# Reading a Nanobody Interface: A Cupin Domain Target

The target is a cupin domain-containing protein from Flavobacteriaceae, and the binder is a nanobody. Residues are numbered sequentially along each chain shown.

Target sequence: MYAIAIDNTIAQQPFDGLQIEHLVKTPSLEILSISLARDTVFPKHISPKDVHLVVLEGSIDFYIENQIVTLTVQQHFGFSKGVEHWVKANTDAKFLIIR

Starting nanobody sequence: QVQLQESGGGSVQAGGSLKLSCAASGRSISNDLIGWFRQAPGQDREFVATIYKDGITFYADSVKGRFTISRDNAKNTGYLQMNSLKPEDTAVYYCAARDENTNSIAELEFYWGQGTQVTVSS

Predicted complex (target, then binder):
């Protein structure tokens, strides 16, 4: 027997600074739900795993390796573990980190 | 529509300084993100510095502490002060602007200047 549960975390995350929640956290998979209010900075950091980023709502400037990648809704962007990056929200924005 | 014209490039010896200007016409850029980018021969164009409407700045690691981005909204002009120049700073420098006053995702592209050459000799 199994239980099926709908997770409403993404829909319920407020636009209030930087909000980070785990949707999935296992040894083999993390899915993070990120909410950024307009103009908020996600400070410089690295990921311990290779990342696939998917924008769900809004727009962000993604700074990595002396590049700016502007990402909008339904865009996917992948990057390697250990590479420093940071984010500035152009609008209220939500995106997933899958790693 | 905005037109951007860079000036202030030239040749300088290592350790020298230059100040680049980016004069805008056609509209006010006081609500724009202003950026400086550079491209050396055979290299991809890279981000150098950005200044947002709210005054927040970002710098590429290779220029941090040596370069300063600023703006003068009354003159409709952005600036890049470049100090302690190194031969590896040799490139064509481009000014770019993007309107930050948009809720439209389709309006997120930069307008670009024509570029100004900076050459740093050892």
């Amino acid at each position: 027997m199994y239980a099926i549960a709908i997770d409403n975390t993404i829909a319920q995350q407020p636009f209030d600074g930087l909000q980070i929640e785990h949707l999935v956290k296992t040894p083999s998979l993390e899915i993070l739900s990120i909410s950024l209010a307009r103009d908020t900075v996600f400070p410089k950091h690295i990921s311990p795993k290779d990342v696939h980023l998917v924008v769900l709502e809004g727009s962000i400037d993604f700074y990595i390796e002396n590049q700016i990648v502007t990402l909008t809704v339904q865009q996917h962007f992948g990057f390697s573990k250990g590479v420093e990056h940071w984010v500035k929200a152009n609008t209220d924005a939500k995106f997933l980190i899958i790693r | 529509q905005v037109q951007l014209q860079e000036s202030g490039g030239g040749s300088v010896q290592a350790g020298g300084s230059l100040k680049l200007s980016c004069a805008a016409s056609g509209r006010s850029i006081s609500n724009d993100l202003i950026g400086w980018f550079r491209q050396a021969p055979g290299q991809d164009r890279e981000f150098v510095a950005t200044i947002y409407k709210d005054g927040i700045t970002f710098y590429a690691d290779s220029v941090k502490g040596r370069f300063t981005i600023s703006r003068d909204n009354a003159k409709n002009t952005g600036y890049l002060q470049m100090n302690s120049l190194k031969p590896e700073d040799t490139a064509v420098y481009y000014c770019a602007a993007r309107d930050e006053n948009t809720n439209s995702i389709a309006e997120l592209e930069f307008y670009w200047g024509q570029g100004t050459q900076v050459t740093v000799s050892s």

Every structure and every binding outcome below is computed, judged from predicted models of the complex and not measured in a laboratory.

## 1. Y52T/L108P

Y52T/L108P appears to impair binding to the target severely, by prediction. The starting design is the running best here, and it stays so. In it, Y52 in CDR2 hydrogen-bonds to target D61 and Y63 and packs against Y63 and K88, while L108 in CDR3 packs on target T70. The model does not place the variant reliably, so its new contacts cannot be read. Threonine is much smaller than tyrosine and has no ring, which may contribute, but the pair cannot be separated.

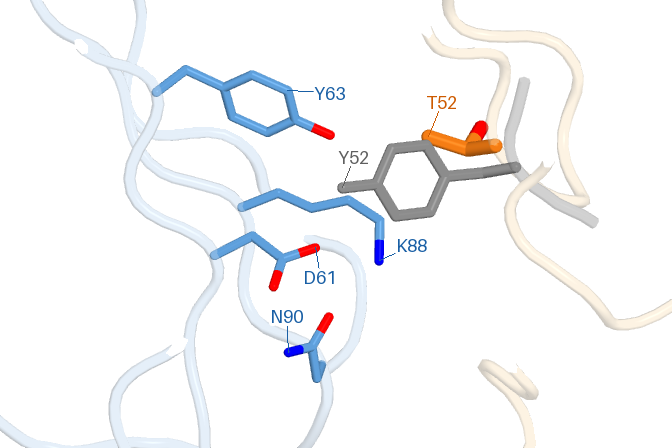
Close-up of Y52T near target residues D61, Y63, K88 and N90, with the old side chain in gray, the new one in orange and the target in blue. In every panel, a dashed line is a polar contact in that particular model; the discussion ignores those that don't recur across predictions.

## 2. Y52S/F58L

Mutation: Y52S/F58L; predicted binding call: greatly weakened relative to the running best, which is still the starting design. Both replacements are in CDR2. Y52 has the contacts just described, and F58 packs against target V41, Y63, W86 and K88. The variant's pose is too uncertain to show what replaces them. Both changes remove an aromatic ring, a plausible reason for the loss, though neither can be blamed alone.

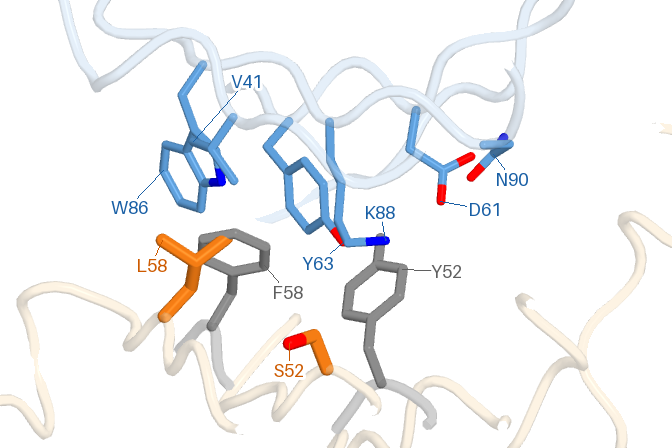
Close-up of Y52S and F58L, with target residues V41, D61, Y63, W86, K88 and N90.

## 3. Y52L/R98A

Y52L/R98A likely disfavors complex formation strongly, according to the prediction, and the starting design is kept. Leucine at 52 is greasy but can't hydrogen-bond through its side chain, as Y52 does to target D61 and Y63. In CDR3, R98 forms a salt bridge with target D61 and hydrogen bonds to T70 and N90; alanine can do neither with its side chain. The lost polar and charged groups may explain the drop, but the variant has no dependable pose to confirm it.

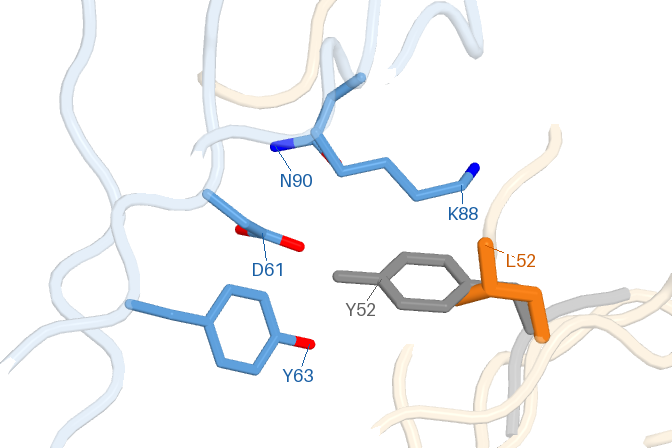
Close-up of Y52L, laid onto the earlier design's pose, with target residues D61, Y63, K88 and N90.

## 4. E100Q/T102G

Now, when it comes to E100Q/T102G, predicted binding to the target gets better. Both positions are in CDR3. E100 sits close to target D39, a like charge, and its backbone hydrogen-bonds to target R38. Q100 loses that bond and only grazes D39 and N90. T102 lightly touches R38 and T91, whereas G102 lightly touches S59. Removing the negative charge near D39 is a plausible benefit, though T102G may contribute too. Both replacements are carried forward in the new running best.

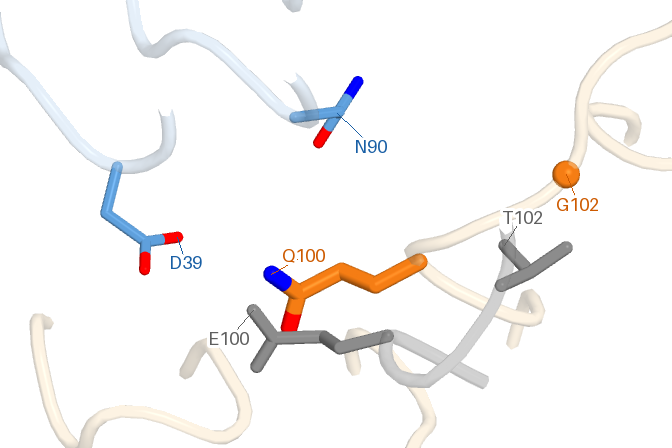
Close-up of E100Q and T102G, with target residues D39 and N90.

## 5. L33R/Y52S

L33R/Y52S greatly weakens predicted binding to the target, so the running best keeps L33 and Y52. L33, in CDR1, makes only slight contact with target D61. Y52 now packs on D61 as well as Y63 and K88, and still hydrogen-bonds to D61 and Y63. No trustworthy arrangement emerges for either new side chain. Serine's small size may leave much of the tyrosine's contact unfilled; what the arginine does is unclear.

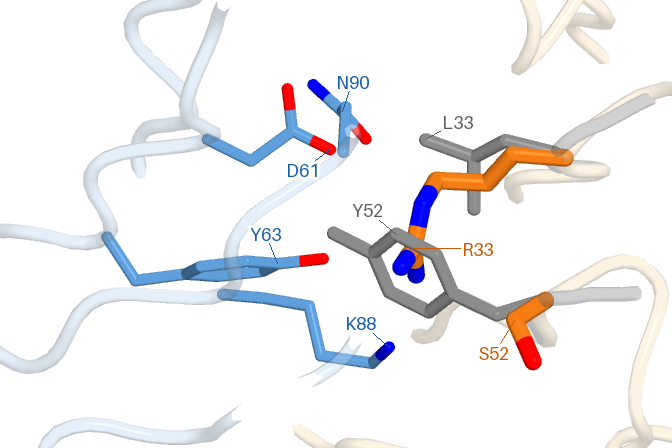
Close-up of L33R and Y52S, laid onto the earlier design's pose, with target residues D61, Y63, K88 and N90.

## 6. Y52H/I56P

Swapped into the running best, the Y52H/I56P change impairs predicted binding to the target severely, and neither replacement is kept. Both lie in CDR2. Histidine retains an aromatic ring and polar atoms, but it is smaller than the tyrosine that contacts target D61, Y63 and K88. I56 packs on K88. Proline restricts the backbone, so it could disturb the loop, but with the variant's pose unresolved that remains an inference.

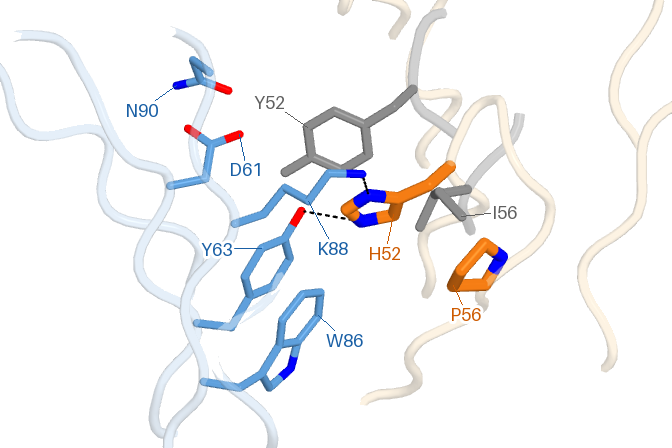
Close-up of Y52H and I56P, with target residues D61, Y63, W86, K88 and N90.

## 7. I56W/L108E

I56W/L108E appears to impair binding to the target severely in the predictions, and the running best is unchanged. I56 in CDR2 packs on target K88, and L108 in CDR3 packs on T70 and T72. Tryptophan is far bulkier than isoleucine, while glutamate puts a charge where a greasy side chain sat. Either could be costly, but the model settles on no clear pose and cannot divide the blame.

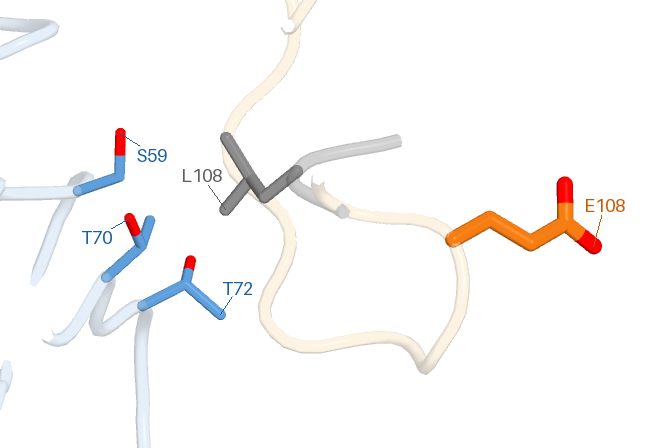
Close-up of L108E, laid onto the earlier design's pose, with target residues S59, T70 and T72.

## 8. K53R/E109Q

Mutation: K53R/E109Q; predicted binding call: improved relative to the running best. K53, in CDR2, lies near target R38, a like charge. R53 stays near R38 but gains a salt bridge with target D39 and a side-chain hydrogen bond to the backbone of N90. E109, in CDR3, has no steady target contact before or after. Elsewhere, Q100 gains a hydrogen bond to N90, while E46 loses one to N66 and I56 loses its packing on K88. The new D39 pairing is the likeliest reason for the gain, and both replacements are carried forward.

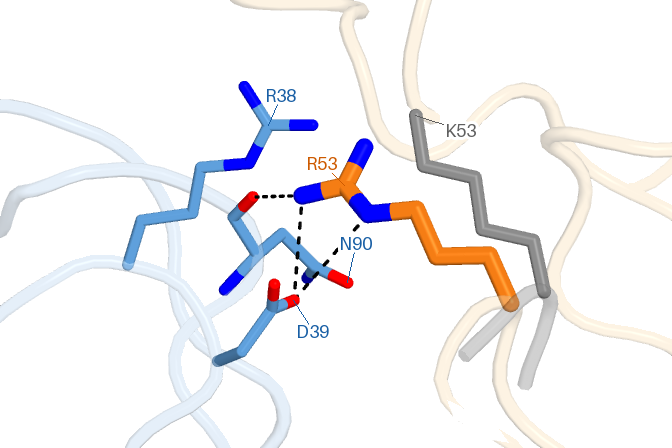
Close-up of K53R, with target residues R38, D39 and N90.

## 9. F58Y/R98K

F58Y/R98K likely disfavors complex formation strongly, as predicted, and F58 and R98 remain in the running best. Here the variant's contacts can be read. Y58 keeps its packing on target Y63 and W86 but loses V41 and K88. K98 keeps the salt bridge with D61 and a hydrogen bond to T70, where it also packs, but loses the bond to N90. Even these close chemical relatives give up contacts, which may explain the fall, though their shares are unknown.

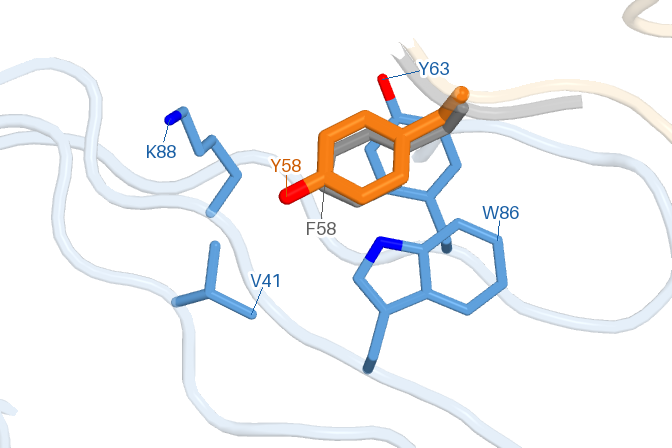
Close-up of F58Y, with target residues V41, Y63, W86 and K88.

## 10. I56T/I105A

Now, when it comes to I56T/I105A, predicted binding to the target stays about where it was, and the running best is retained. I56 has only a light touch on target K88 in this design; T56 packs on it and adds a hydrogen bond. In CDR3, I105 packs on target Q75, and the smaller A105 loses that contact. A gain at one site may offset a loss at the other, but both effects could equally be small.

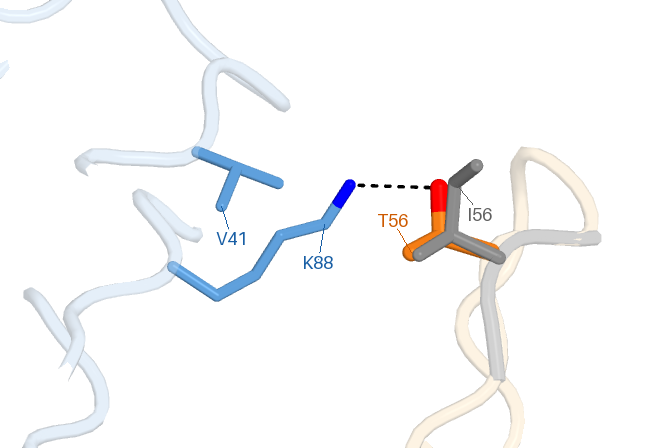
Close-up of I56T, with target residues V41 and K88.

## 11. Y52F/L108F

Y52F/L108F greatly weakens predicted binding to the target, leaving the running best in place. Phenylalanine keeps tyrosine's ring but lacks its hydroxyl, so the side-chain hydrogen bonds to target D61 and Y63 cannot form. L108 packs on S59, T70 and T72, and phenylalanine is larger. The missing hydroxyl is a reasonable suspect, but L108F came with it and the pose is unclear.

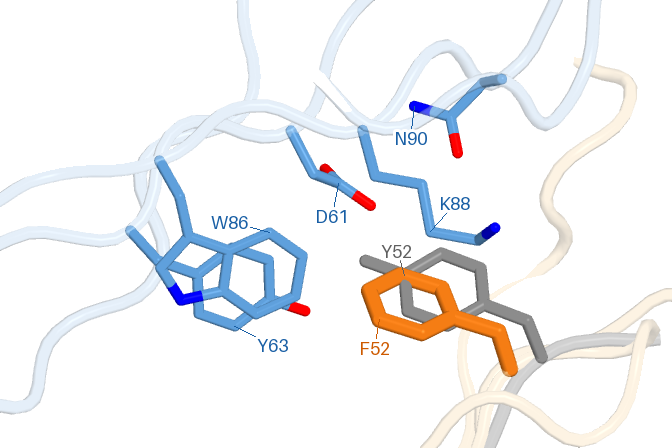
Close-up of Y52F, with target residues D61, Y63, W86, K88 and N90.

## 12. Q100L/L108F

Swapped into the running best, the Q100L/L108F change impairs predicted binding to the target severely, and neither replacement is kept. In CDR3, Q100 hydrogen-bonds to target N90; L100 only brushes R38 and N90. L108 packs on S59, T70 and T72, but F108 keeps only S59. N101 gains a hydrogen bond to R38, while Y52 stops packing on D61 and N103 loses a backbone hydrogen bond to T72. The wider loss of contacts fits the result, without showing which replacement matters more.

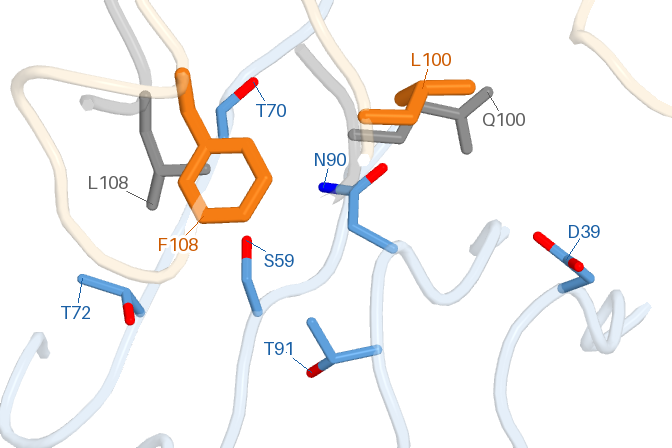
Close-up of Q100L and L108F, with target residues D39, S59, T70, T72, N90 and T91.

## 13. T50V/Y52I

T50V/Y52I appears to impair binding to the target severely, again by prediction, and the running best stands. Both positions are in CDR2. T50 hydrogen-bonds to and packs on target Y63; Y52 hydrogen-bonds to D61 and Y63 and packs on both and on K88. Valine and isoleucine have no side-chain group for such bonds, which may be the problem, although the variant's pose is not confident enough to check.

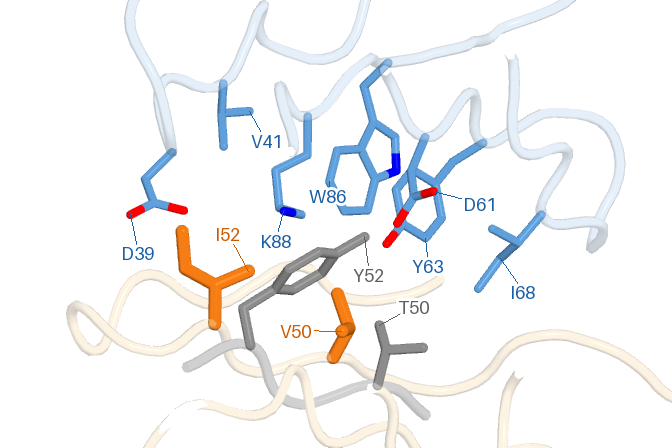
Close-up of T50V and Y52I, with target residues D39, V41, D61, Y63, I68, W86 and K88.

## 14. L33F/T57I

Mutation: L33F/T57I; predicted binding call: improved relative to the running best. In CDR1, L33 makes only slight contact with target D61, whereas F33 packs on target I68. Position 57, in CDR2, has no steady target contact before or after. I56 regains its packing on K88, while Q100 loses its hydrogen bond to N90 and I105 its packing on Q75. Greasy contact between F33 and I68 plausibly drives the gain, though T57I is not tested apart. Both replacements are carried forward.

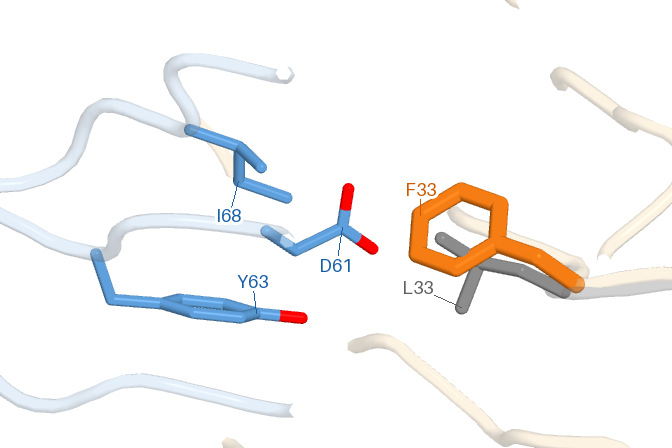
Close-up of L33F, with target residues D61, Y63 and I68.

## 15. I56D/N101H

I56D/N101H likely leaves complex formation about unaffected, according to the prediction, and is not adopted. D56 still packs on target K88 and adds a salt bridge with it. In CDR3, N101 hydrogen-bonds to target R38, but H101 merely brushes T91. Elsewhere E46 packs on N66 and Q100 hydrogen-bonds to D39, while R53 loses its packing on R38 and its bond to the N90 backbone. Gains and losses may roughly cancel.

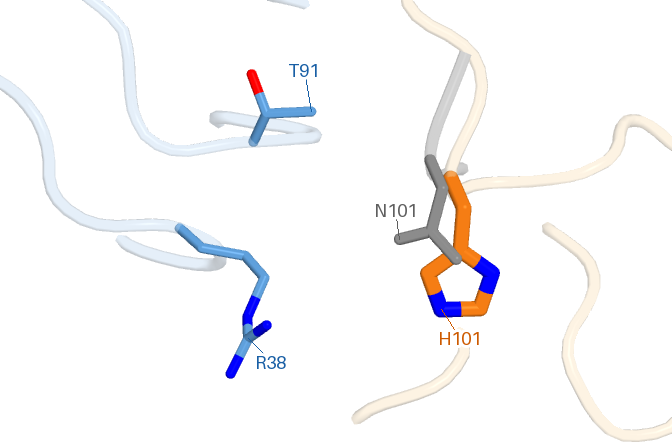
Close-up of N101H, with target residues R38 and T91.

## 16. F33P/T50Y

Now, when it comes to F33P/T50Y, predicted binding to the target gets much worse, so F33 and T50 stay. P33 loses the packing on target I68. Y50 packs there instead but gives up T50's contacts with Y63. Nearby framework contacts also go: R45's backbone bond to Q67, and F47's backbone bond to N66 and packing on W86. New hydrogen bonds from the binder's D61 and Q100, to N66 and N90, don't make up for this. The larger tyrosine may crowd the site, but F33P could matter as much.

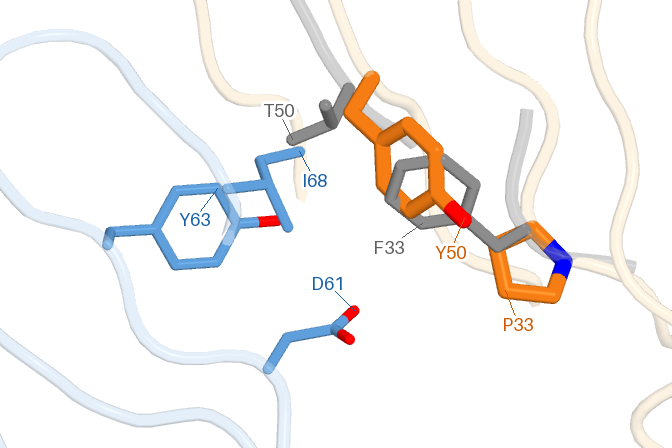
Close-up of F33P and T50Y, with target residues D61, Y63 and I68.

## 17. F33Y/D54Y

F33Y/D54Y greatly weakens predicted binding to the target, and the running best is unchanged. F33 packs on target I68; tyrosine adds a polar hydroxyl. D54, in CDR2, forms a salt bridge with target K88 and packs on D39 despite their like charges. Tyrosine cannot keep that salt bridge, a likely cost, but the pose is unresolved and the two changes are not separated.

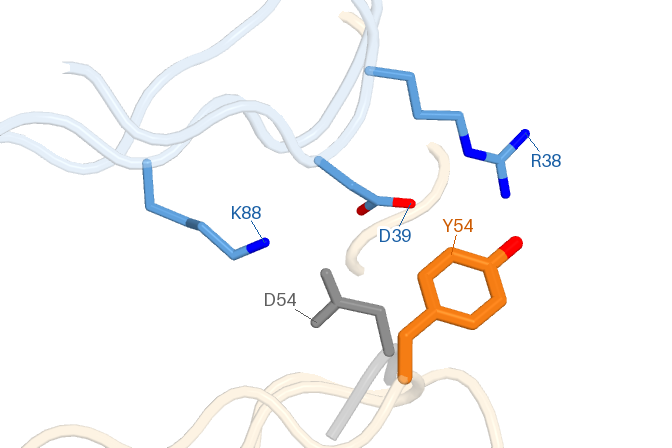
Close-up of D54Y, laid onto the earlier design's pose, with target residues R38, D39 and K88.

## 18. T50A/F58M

Swapped into the running best, the T50A/F58M change impairs predicted binding to the target severely, and neither replacement is kept. A50 loses the hydrogen bond to target Y63 and only grazes it. M58 still packs on Y63 and W86 but loses V41 and K88. F47 also stops packing on W86, and R53 loses its packing on R38 and its bond to the N90 backbone. Smaller or less fitting side chains may loosen this patch, with the blame shared.

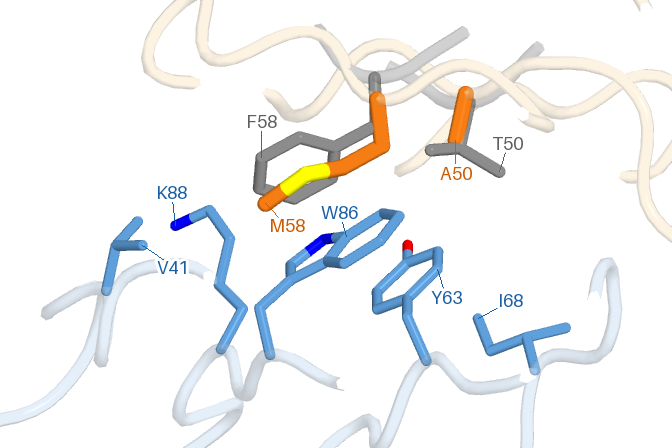
Close-up of T50A and F58M, with target residues V41, Y63, I68, W86 and K88.

## The overall best

The overall best is the L33F/T57I variant, which also carries E100Q, T102G, K53R and E109Q. It is predicted to bind far better than the starting design.

Final nanobody sequence: QVQLQESGGGSVQAGGSLKLSCAASGRSISNDFIGWFRQAPGQDREFVATIYRDGIIFYADSVKGRFTISRDNAKNTGYLQMNSLKPEDTAVYYCAARDQNGNSIAELQFYWGQGTQVTVSS

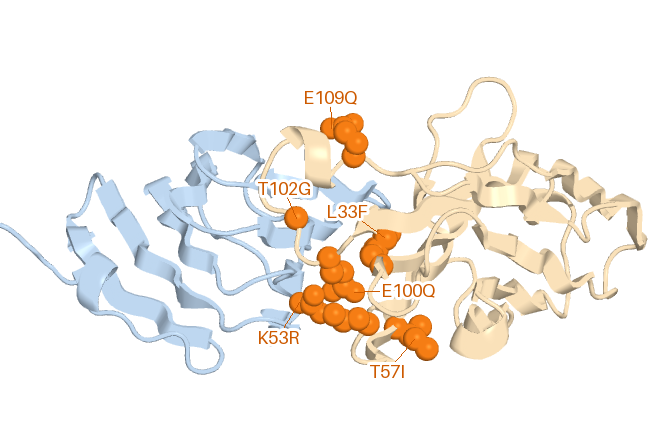
The whole final complex, with the target in pale blue, the binder in pale orange and the side chains that differ from the start as orange spheres.

## What this target wants from a binder

The predictions favor a binder that keeps Y52 and F58 in CDR2. Every replacement tried at either position accompanies a large predicted loss, though always alongside another edit. At 52, a tyrosine offers both a ring and a hydroxyl to target D61, Y63 and K88; at 58, phenylalanine suits the patch of V41, Y63, W86 and K88. T50 is best left small and polar beside Y63, since valine, alanine and tyrosine all come with large losses.

Charge should be matched to the target. R98 facing D61, R53 facing D39 and D54 facing K88 are the pairings to keep, and lysine at 98 is no safe substitute in the one pair that tried it. Near D39, the neutral Q100 looks preferable to glutamate, while leucine there came with a large loss.

Greasy contacts matter too. F33 against I68 is favored, and L108 against S59, T70 and T72 is best left alone: proline, glutamate and phenylalanine all appear in much weaker variants. Position 56 is more tolerant, with threonine and aspartate roughly neutral beside K88, but proline and tryptophan are best avoided. Because edits came in pairs, these remain leads for single-replacement tests, not settled rules.